# Minibinder mutations against a Microlunatus AcrR-family regulator

The target is an AcrR-family DNA-binding transcriptional regulator from Microlunatus, possibly a single domain of it.

Target sequence: MPLEDRRAALVSATEPLLERYGRDVSTRQIAEAAGVAEGTIFRAFATKDELIDAVIEEVFDEQRARDAILAIDRSQPLQQRLVTAVAILQERTRRVFALFHALRLRPGWAHADGEDPPAHETLRAKQEHDREQLELVLVDLIGRDADQLRFAPLEAVTALRAAVFSLTHPLLGDESLARPDRIVDLVLHGIARTPTPPSPSPSPHHTEETSC

Starting binder: SKREAVERYAEVARENPDDDDIVFWGALFIGLAAGLDDEDIADMAAEIYAEHVRRRAREDGESEEYLEYLESPKGRAYFRRFYYLMALVVASML

The predicted pose of the binder on its target:
């Protein structure tokens, strides 16, 4: 198995353990979850801290979520495409929040020897890039159905992302409203009743109608 | 103002010393409200978070070596960068 595939498998196995145990997770627990010997971990990562840093990096990277949204079947109705996208975004959001919670008293990066933390400007540039890429992917997901929206596609995407974030948040959210179909319903249709459009008066034709 | 909001948040953090989640998420919301462009405000919020972490480490009986690390220039710089990373990741989801 290529080293990159082994590293990815270890990261995947470690993430739920890190969420549950924080930095107290042991290499034995990780090896058992990954189905490997403990020595296999150290052939892929020099230290447990290096593996934990890789988990953090994987969870913070939006590429997997963007790729999953790009794979959504564009022939499906707009509402269904958005429900699928919201579910993908919620899963990433929950993983990020769970990891932050697990690390809030002992954040990562503390033990990386010889490596300077990224400069603030580098981190900000990455955030701006990731935000723009996700916007583009979500606007593309709306596609030609943009004509069905009351708002510009970018405004709709902004509203959708804000709803996903706030309703999924462990302190701000609401479990009944945090379902993907409910979030999409809130954004696409709002809470208030749809205004009745001015009725075109159909030309009345003489028809027999019996009312009771 | 942004400075008044951070100072009020510092008071909330002191009033809720056992609620790690309120202090943690409150610091991130102040950083997001500052737009992360105001580095001084973001640094103030990060320091409130770091002070909470240091107090909890003392209360939890962490080793003297770890407590010294948390007060050291290296430890303080690391926590500030971790705060920025978390706040930037949250901002990217918005």
């Amino acid at each position: 198995m290529p080293l990159e595939d082994r590293r990815a498998a270890l990261v995947s196995a470690t993430e739920p353990l890190l969420e549950r145990y924080g930095r107290d997770v042991s290499t034995r627990q990780i090896a058992e979850a990954a189905g490997v010997a403990e020595g296999t971990i150290f052939r892929a990562f020099a230290t447990k801290d290096e593996l934990i840093d890789a988990v953090i990096e994987e969870v913070f990277d939006e590429q997997r979520a963007r790729d999953a949204i790009l794979a959504i079947d564009r022939s499906q109705p707009l509402q269904q495409r958005l429900v699928t996208a919201v579910a993908i975004l919620q899963e990433r959001t929950r993983r990020v929040f769970a990891l932050f919670h697990a690390l809030r008293l002992r954040p990562g990066w503390a033990h990386a020897d010889g490596e300077d933390p990224p400069a603030h400007e580098t981190l900000r540039a990455k955030q701006e890039h990731d935000r723009e890429q996700l916007e583009l992917v979500l606007v593309d997901l709306i596609g030609r159905d943009a004509d069905q929206l009351r708002f510009a596609p970018l405004e709709a995407v902004t509203a959708l992302r804000a709803a996903v974030f706030s309703l999924t948040h462990p302190l701000l959210g609401d479990e009944s409203l945090a379902r993907p179909d409910r979030i999409v319903d809130l954004v696409l249709h709002g809470i208030a009743r749809t205004p009745t459009p001015p009725s075109p008066s159909p030309s009345p034709h003489h028809t027999e109608e019996t009312s009771c | 103002s942004k400075r008044e909001a951070v100072e009020r948040y510092a008071e909330v953090a002191r009033e809720n010393p056992d609620d790690d989640d309120i202090v943690f998420w409150g610091a991130l919301f102040i950083g997001l409200a500052a737009g992360l462009d105001d580095e001084d405000i973001a640094d103030m919020a990060a320091e409130i978070y770091a002070e909470h972490v240091r107090r909890r480490a003392r209360e939890d009986g962490e080793s003297e070596e770890y407590l010294e690390y948390l007060e050291s220039p290296k430890g303080r710089a690391y926590f500030r960068r971790f705060y920025y990373l978390m706040a930037l990741v949250v901002a990217s989801m918005l």

All structures and binding effects described here are computed predictions, not measurements.

## Helices 2 to 4 and the binder's C-terminus

Step 1 combines F24R and L36I, and predicted affinity decreases. Binder Phe24 lies against target Phe100 and Arg104. Arginine keeps these neighbors and hydrogen-bonds to target His101, but binder Asp21 loses its salt bridge to Arg104. In a binder loop, Ile36 trades a glancing contact with target His120 for one with Arg124. A positive charge beside Arg104 may be the problem, although the mutations are not separated.

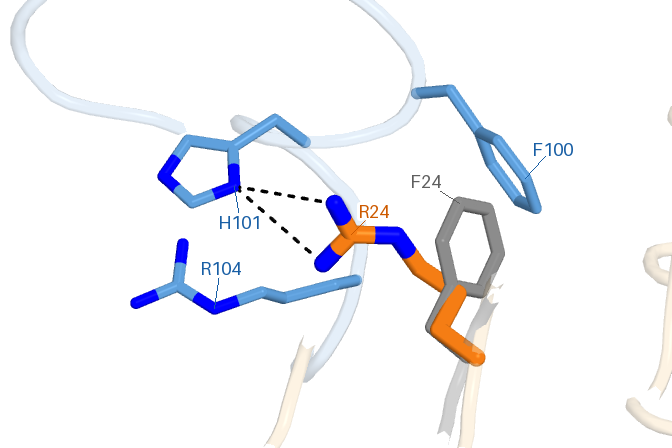
F24R with target Phe100, His101 and Arg104; in close-ups the old side chain is gray, the new one orange and target residues blue. Each close-up shows one of several predicted models, with close polar atoms joined by dashes; the description keeps to bonds found in a majority of the models.

Step 2 introduces R56V, E62Q, Y66L and L94E, and ranks far worse. Originally, binder Arg56 and Tyr66 graze the target's Leu105 loop, binder Glu62 pairs with target Arg106, and the terminal Leu94 rests on target Phe165. The variant cannot be placed reliably, so its contacts are unknown. A charge facing Phe165 is one possible cause.

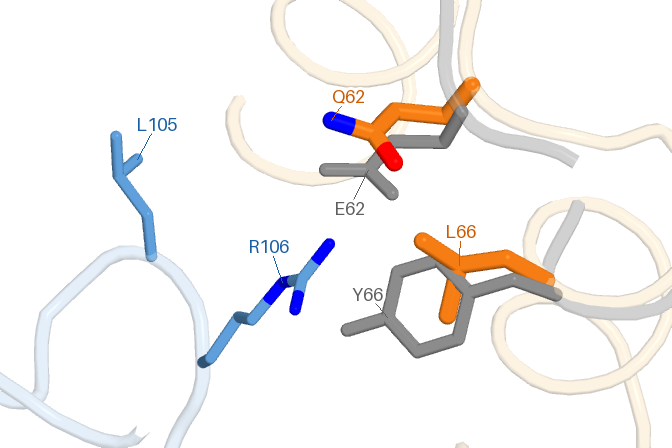
Y66L and E62Q with target Leu105 and Arg106, the variant laid onto the earlier design's pose.

With R56N and M93K in step 3, predicted affinity decreases sharply, again without a dependable binding position. Binder Met93, on helix 5, sits among target Thr93, Val96 and Phe165, a largely nonpolar site that probably disfavors lysine. The simultaneous loss of binder Arg56 may also contribute.

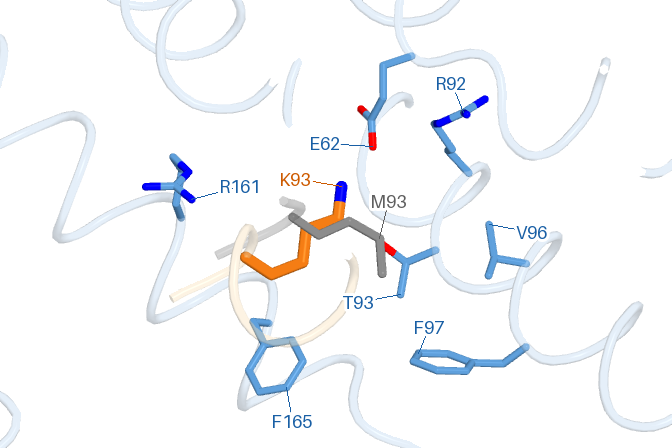
M93K with nearby target residues, including Thr93, Val96 and Phe165.

Step 4, comprising D20K, L28S, V53S and L94M, ranks worse, and its placement is uncertain. Lysine replaces the binder aspartate that pairs with target Arg104, which could turn attraction into repulsion. The serines remove nonpolar side chains near target Phe100 and Leu105, while methionine preserves the greasy character facing Phe165. No single mutation can be blamed.

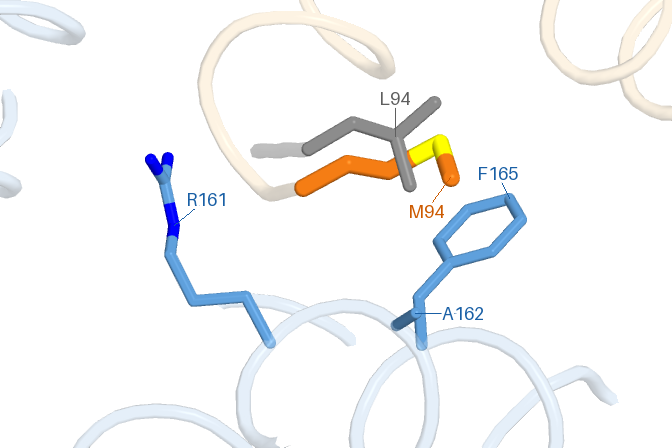
L94M with target Arg161, Ala162 and Phe165.

## The rim of the interface

A91L and L94Y, in step 5, leave predicted affinity essentially unchanged, so the starting binder remains the working design. Leu91 meets target Gln127 as alanine does, and Tyr94 takes over the contact with target Phe165. The binder's C-terminal end seems to accept extra bulk without profiting from it.

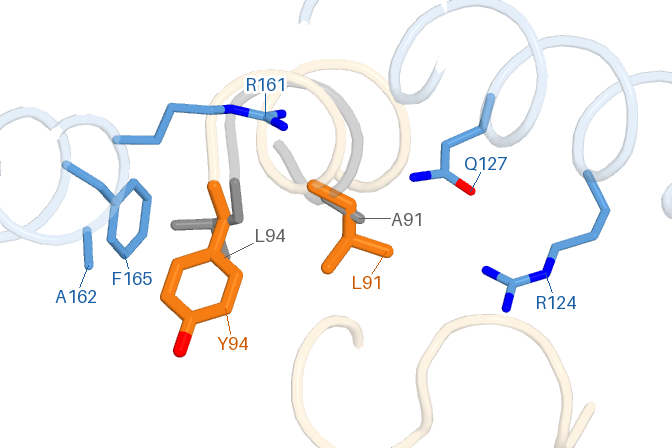
L94Y and A91L with target residues including Gln127 and Phe165.

Step 6 tests E62W alone, which ranks about the same and is not kept. The binder's salt bridge to target Arg106 gives way to tryptophan lying against Leu105 and Arg106. The bridge therefore appears dispensable, at least when a broad ring replaces it.

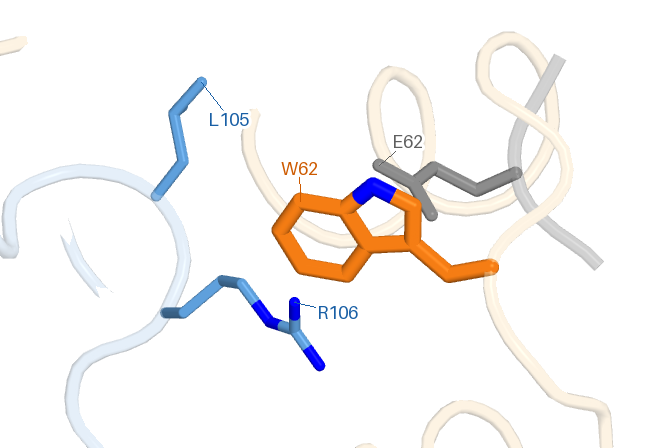
E62W with target Leu105 and Arg106.

In step 7, D21Y and R81F make no appreciable difference to predicted affinity and are dropped. Binder Tyr21 retains the hydrogen bond to target His101 but gives up the salt bridge to Arg104. On helix 5, Phe81 extends the arginine's contact with target Pro117 to Pro118 and Leu123. Gains and losses may cancel.

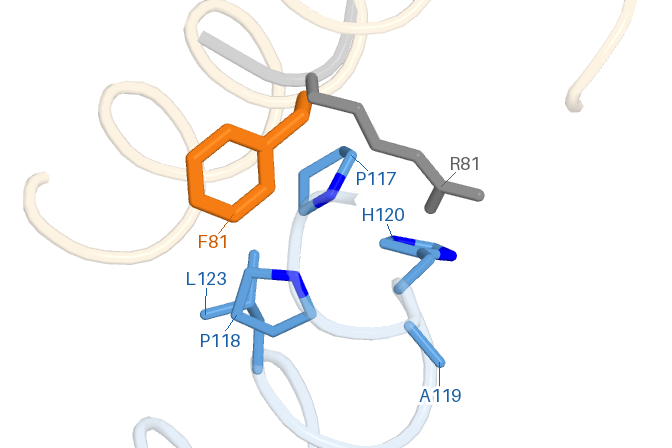
R81F with target residues Pro117 to His120 and Leu123.

Step 8 pairs D21F with A91Q; the ranking holds level and the working design stands. Binder Phe21 exchanges the aspartate's polar bonds for contact with target His101, Pro170 and Leu171. Gln91 leaves target Gln127 and only brushes Arg131. Position 21 apparently tolerates either an acid or an aromatic ring.

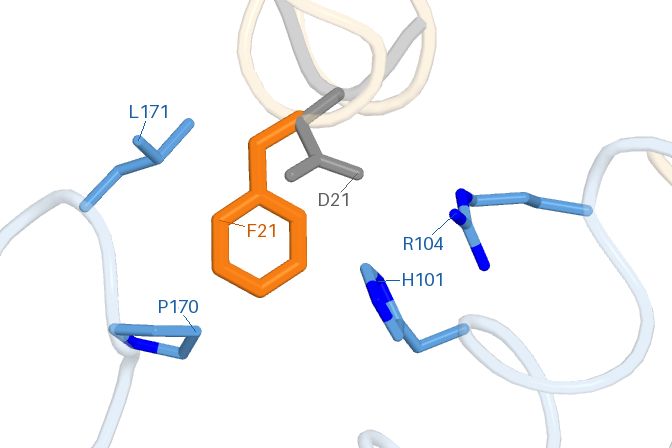
D21F with target His101, Arg104, Pro170 and Leu171.

## Helix 5 and the supporting scaffold

Step 9 makes the single mutation F82L, and predicted affinity increases. Binder Phe82 touches target Leu103, Pro107 and Trp109, whereas leucine touches only Pro107. Elsewhere, binder Leu28 closes on target Phe100, Arg56 settles against Leu105, and Tyr66 hydrogen-bonds to the Gly108 backbone. The smaller side chain may let this target loop seat better. The variant becomes the working design.

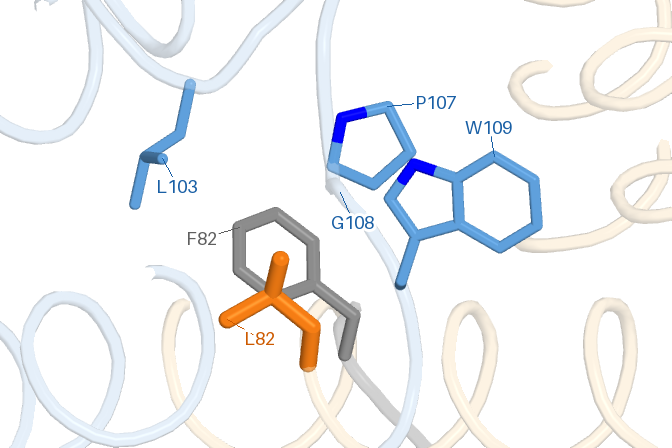
F82L with target Leu103, Pro107, Gly108 and Trp109.

I22L and L85R follow in step 10, which ranks better, and both are carried forward. Binder Arg85 preserves the leucine's contact with target Phe60, reaches Leu123 and forms a salt bridge with Glu57. Its long aliphatic stem suits a nonpolar patch bordered by an acid. Position 22 loses its faint contact with target Leu171. Arg85 is the more visible change, but its contribution is not isolated.

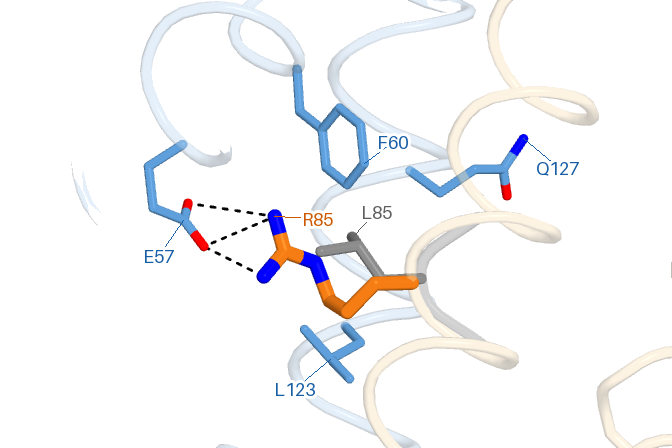
L85R with target Glu57, Phe60, Leu123 and Gln127.

Predicted affinity holds steady with E11R in step 11, and the mutation is set aside. Neither side chain at this helix 1 position engages the target consistently, which probably explains why the charge reversal matters so little.

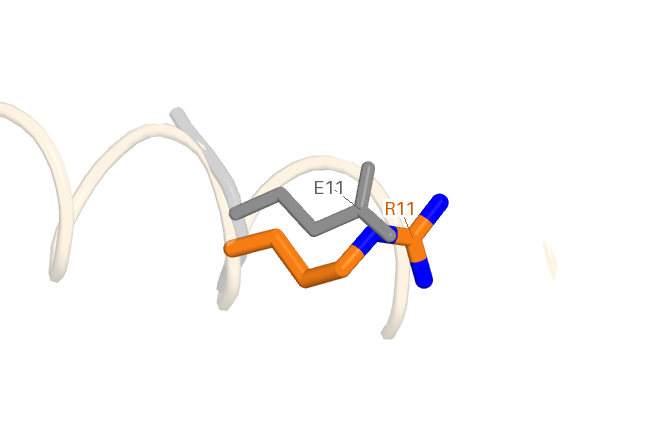
E11R, with no target residue close enough to draw.

## Around the target's Leu105 to Ala112 loop

Step 12 brings E62K and M86A, and predicted affinity decreases steeply. Binder Lys62 puts a positive charge beside target Arg106 in place of a salt bridge. Ala86 still touches target Phe100 but loses the methionine's reach to Leu103. Binder Tyr66 and Tyr69 also lose hydrogen bonds to the loop backbone. Since tryptophan is tolerated at 62, repulsion or poorer filling at 86 seems likelier than the missing bridge alone.

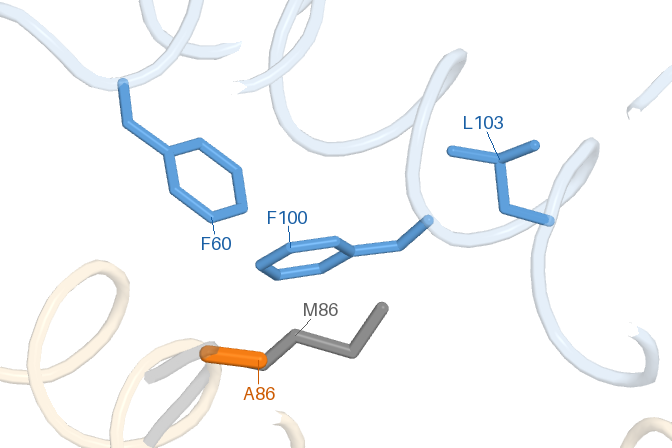
M86A with target Phe60, Phe100 and Leu103.

R56L with K74M, in step 13, ranks much worse. Binder Arg56 lies on target Leu105, while leucine merely skims Arg104 and Arg106. Binder Lys74 touches target Ala110 and hydrogen-bonds to the Ala112 backbone; methionine has no such donor and makes no lasting contact. Both mutations plausibly loosen the hold on the loop.

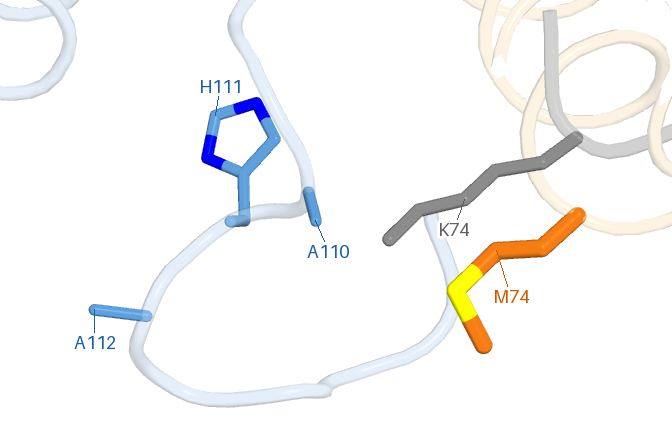
K74M with target Ala110, His111 and Ala112.

## Positions behind the binding face

Step 14, I30V, has no clear effect on the ranking and is not adopted. Neither residue at this helix 2 position makes persistent contact with the target, and trimming a methyl group appears harmless.

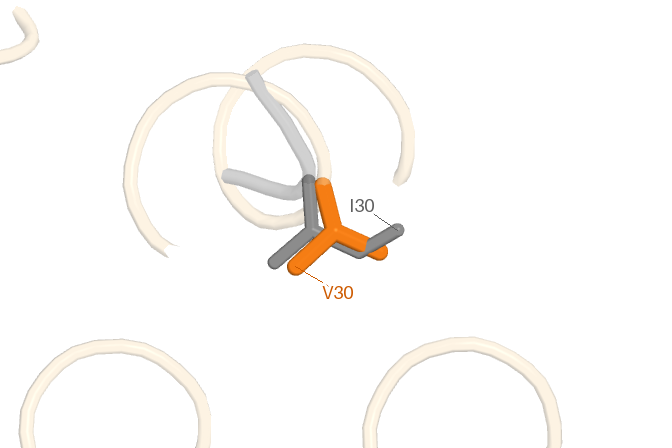
I30V, with no target residue within drawing range.

Step 15 combines R8E, A50L, L67I and A87V; predicted affinity increases, and all four enter the working design. None of these binder positions contacts the target steadily, before or after. Binder Tyr69 gains contact with target Ala110, but the contacts do not really explain the result. Firmer packing between the binder's helices is one possibility.

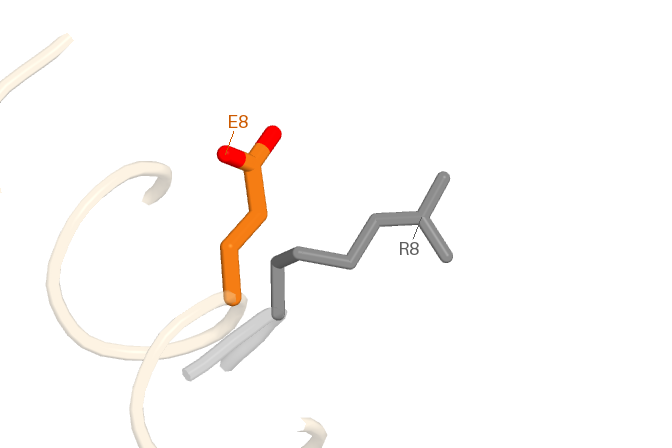
R8E, with no target residue near enough to show.

## Helix 5 and the binder's tyrosines

Under E62D, Y69V, L88I and M93D, step 16 ranks far worse. Binder Asp62 keeps the salt bridge to target Arg106, and Ile88 loses Arg124 while retaining Leu123 and Gln127. Val69 cannot make the tyrosine's hydrogen bonds to the target's Gly108 and Ala110 backbone. Asp93 bonds with target Arg92 and Thr93, but abandons Val96, Phe97 and Phe165 and approaches the target's own Glu62. The new polar bonds probably cannot repay the lost nonpolar contact and loop anchoring.

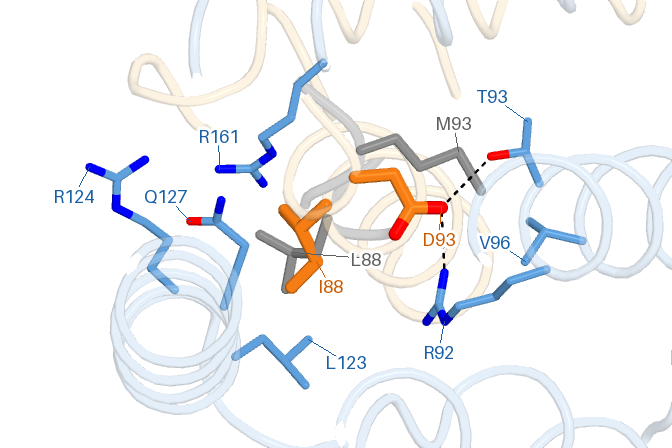
M93D and L88I with target residues including Arg92, Thr93, Val96, Leu123 and Gln127.

F79Y and R85I give step 17 about the same predicted affinity, and neither is retained. Binder Tyr79 rests on target Pro107 just as phenylalanine does. Ile85 loses the salt bridge to target Glu57 but still covers Phe60 and Leu123. This suggests that the bridge is not essential, and that nonpolar coverage may suffice.

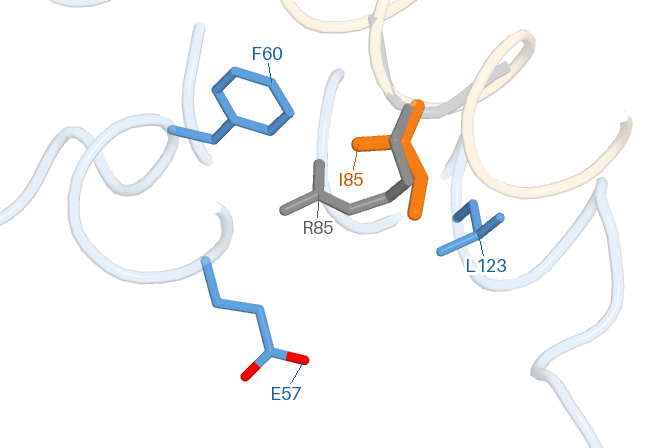
R85I with target Glu57, Phe60 and Leu123.

Step 18 tests Y49L alone, and predicted affinity decreases. Tyr49, on binder helix 3, lies along target Arg104 and hydrogen-bonds to its backbone. Leucine is shorter, lacks the hydroxyl and no longer holds the target. The loss of this combined contact is the likely cause, and the working design keeps tyrosine.

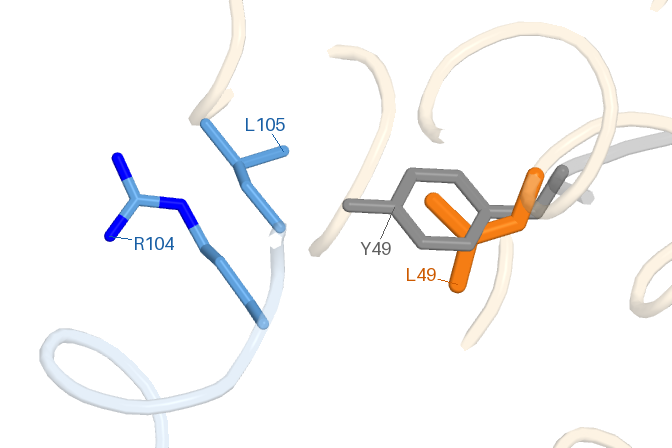
Y49L with target Arg104 and Leu105.

## The assembled interface

The best design is that of step 15, carrying R8E, I22L, A50L, L67I, F82L, L85R and A87V. It ranks far better than the starting binder, and its interface is predicted with confidence.

Final binder: SKREAVEEYAEVARENPDDDDLVFWGALFIGLAAGLDDEDIADMAAEIYLEHVRRRAREDGESEEYIEYLESPKGRAYFRRLYYRMVLVVASML

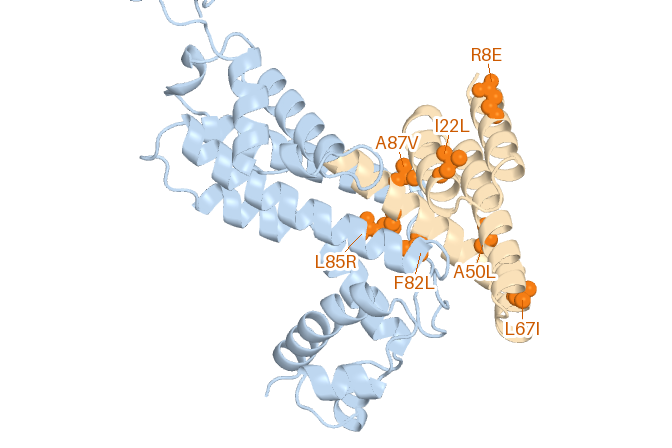
The whole final complex, target pale blue and binder pale orange, with side chains that differ from the start as orange spheres.

The predictions favor a nonpolar center. Binder Phe24, Trp25, Leu28 and Phe29 on helix 2, with Met86, Val89, Val90 and Met93 on helix 5, cover the target surface formed by Phe60, Val96, Phe97, Phe100 and Phe165. Position 85 suits a side chain that covers target Phe60 and Leu123, whether arginine or isoleucine.

Along the target loop, the clearest preferences come from single mutations: leucine over phenylalanine at binder position 82, and tyrosine over leucine at 49. Binder Tyr66 and Tyr69 add backbone hydrogen bonds, and Arg56 and Lys74 appear worth keeping. Individual salt bridges from positions 21, 62 and 85 seem replaceable by suitable nonpolar contact, and positions away from the target can still matter.

On the evidence of combined mutations, the predictions disfavor a charge at binder position 93, shrinking Met86 or Tyr69, and positive side chains facing target Arg104 or Arg106.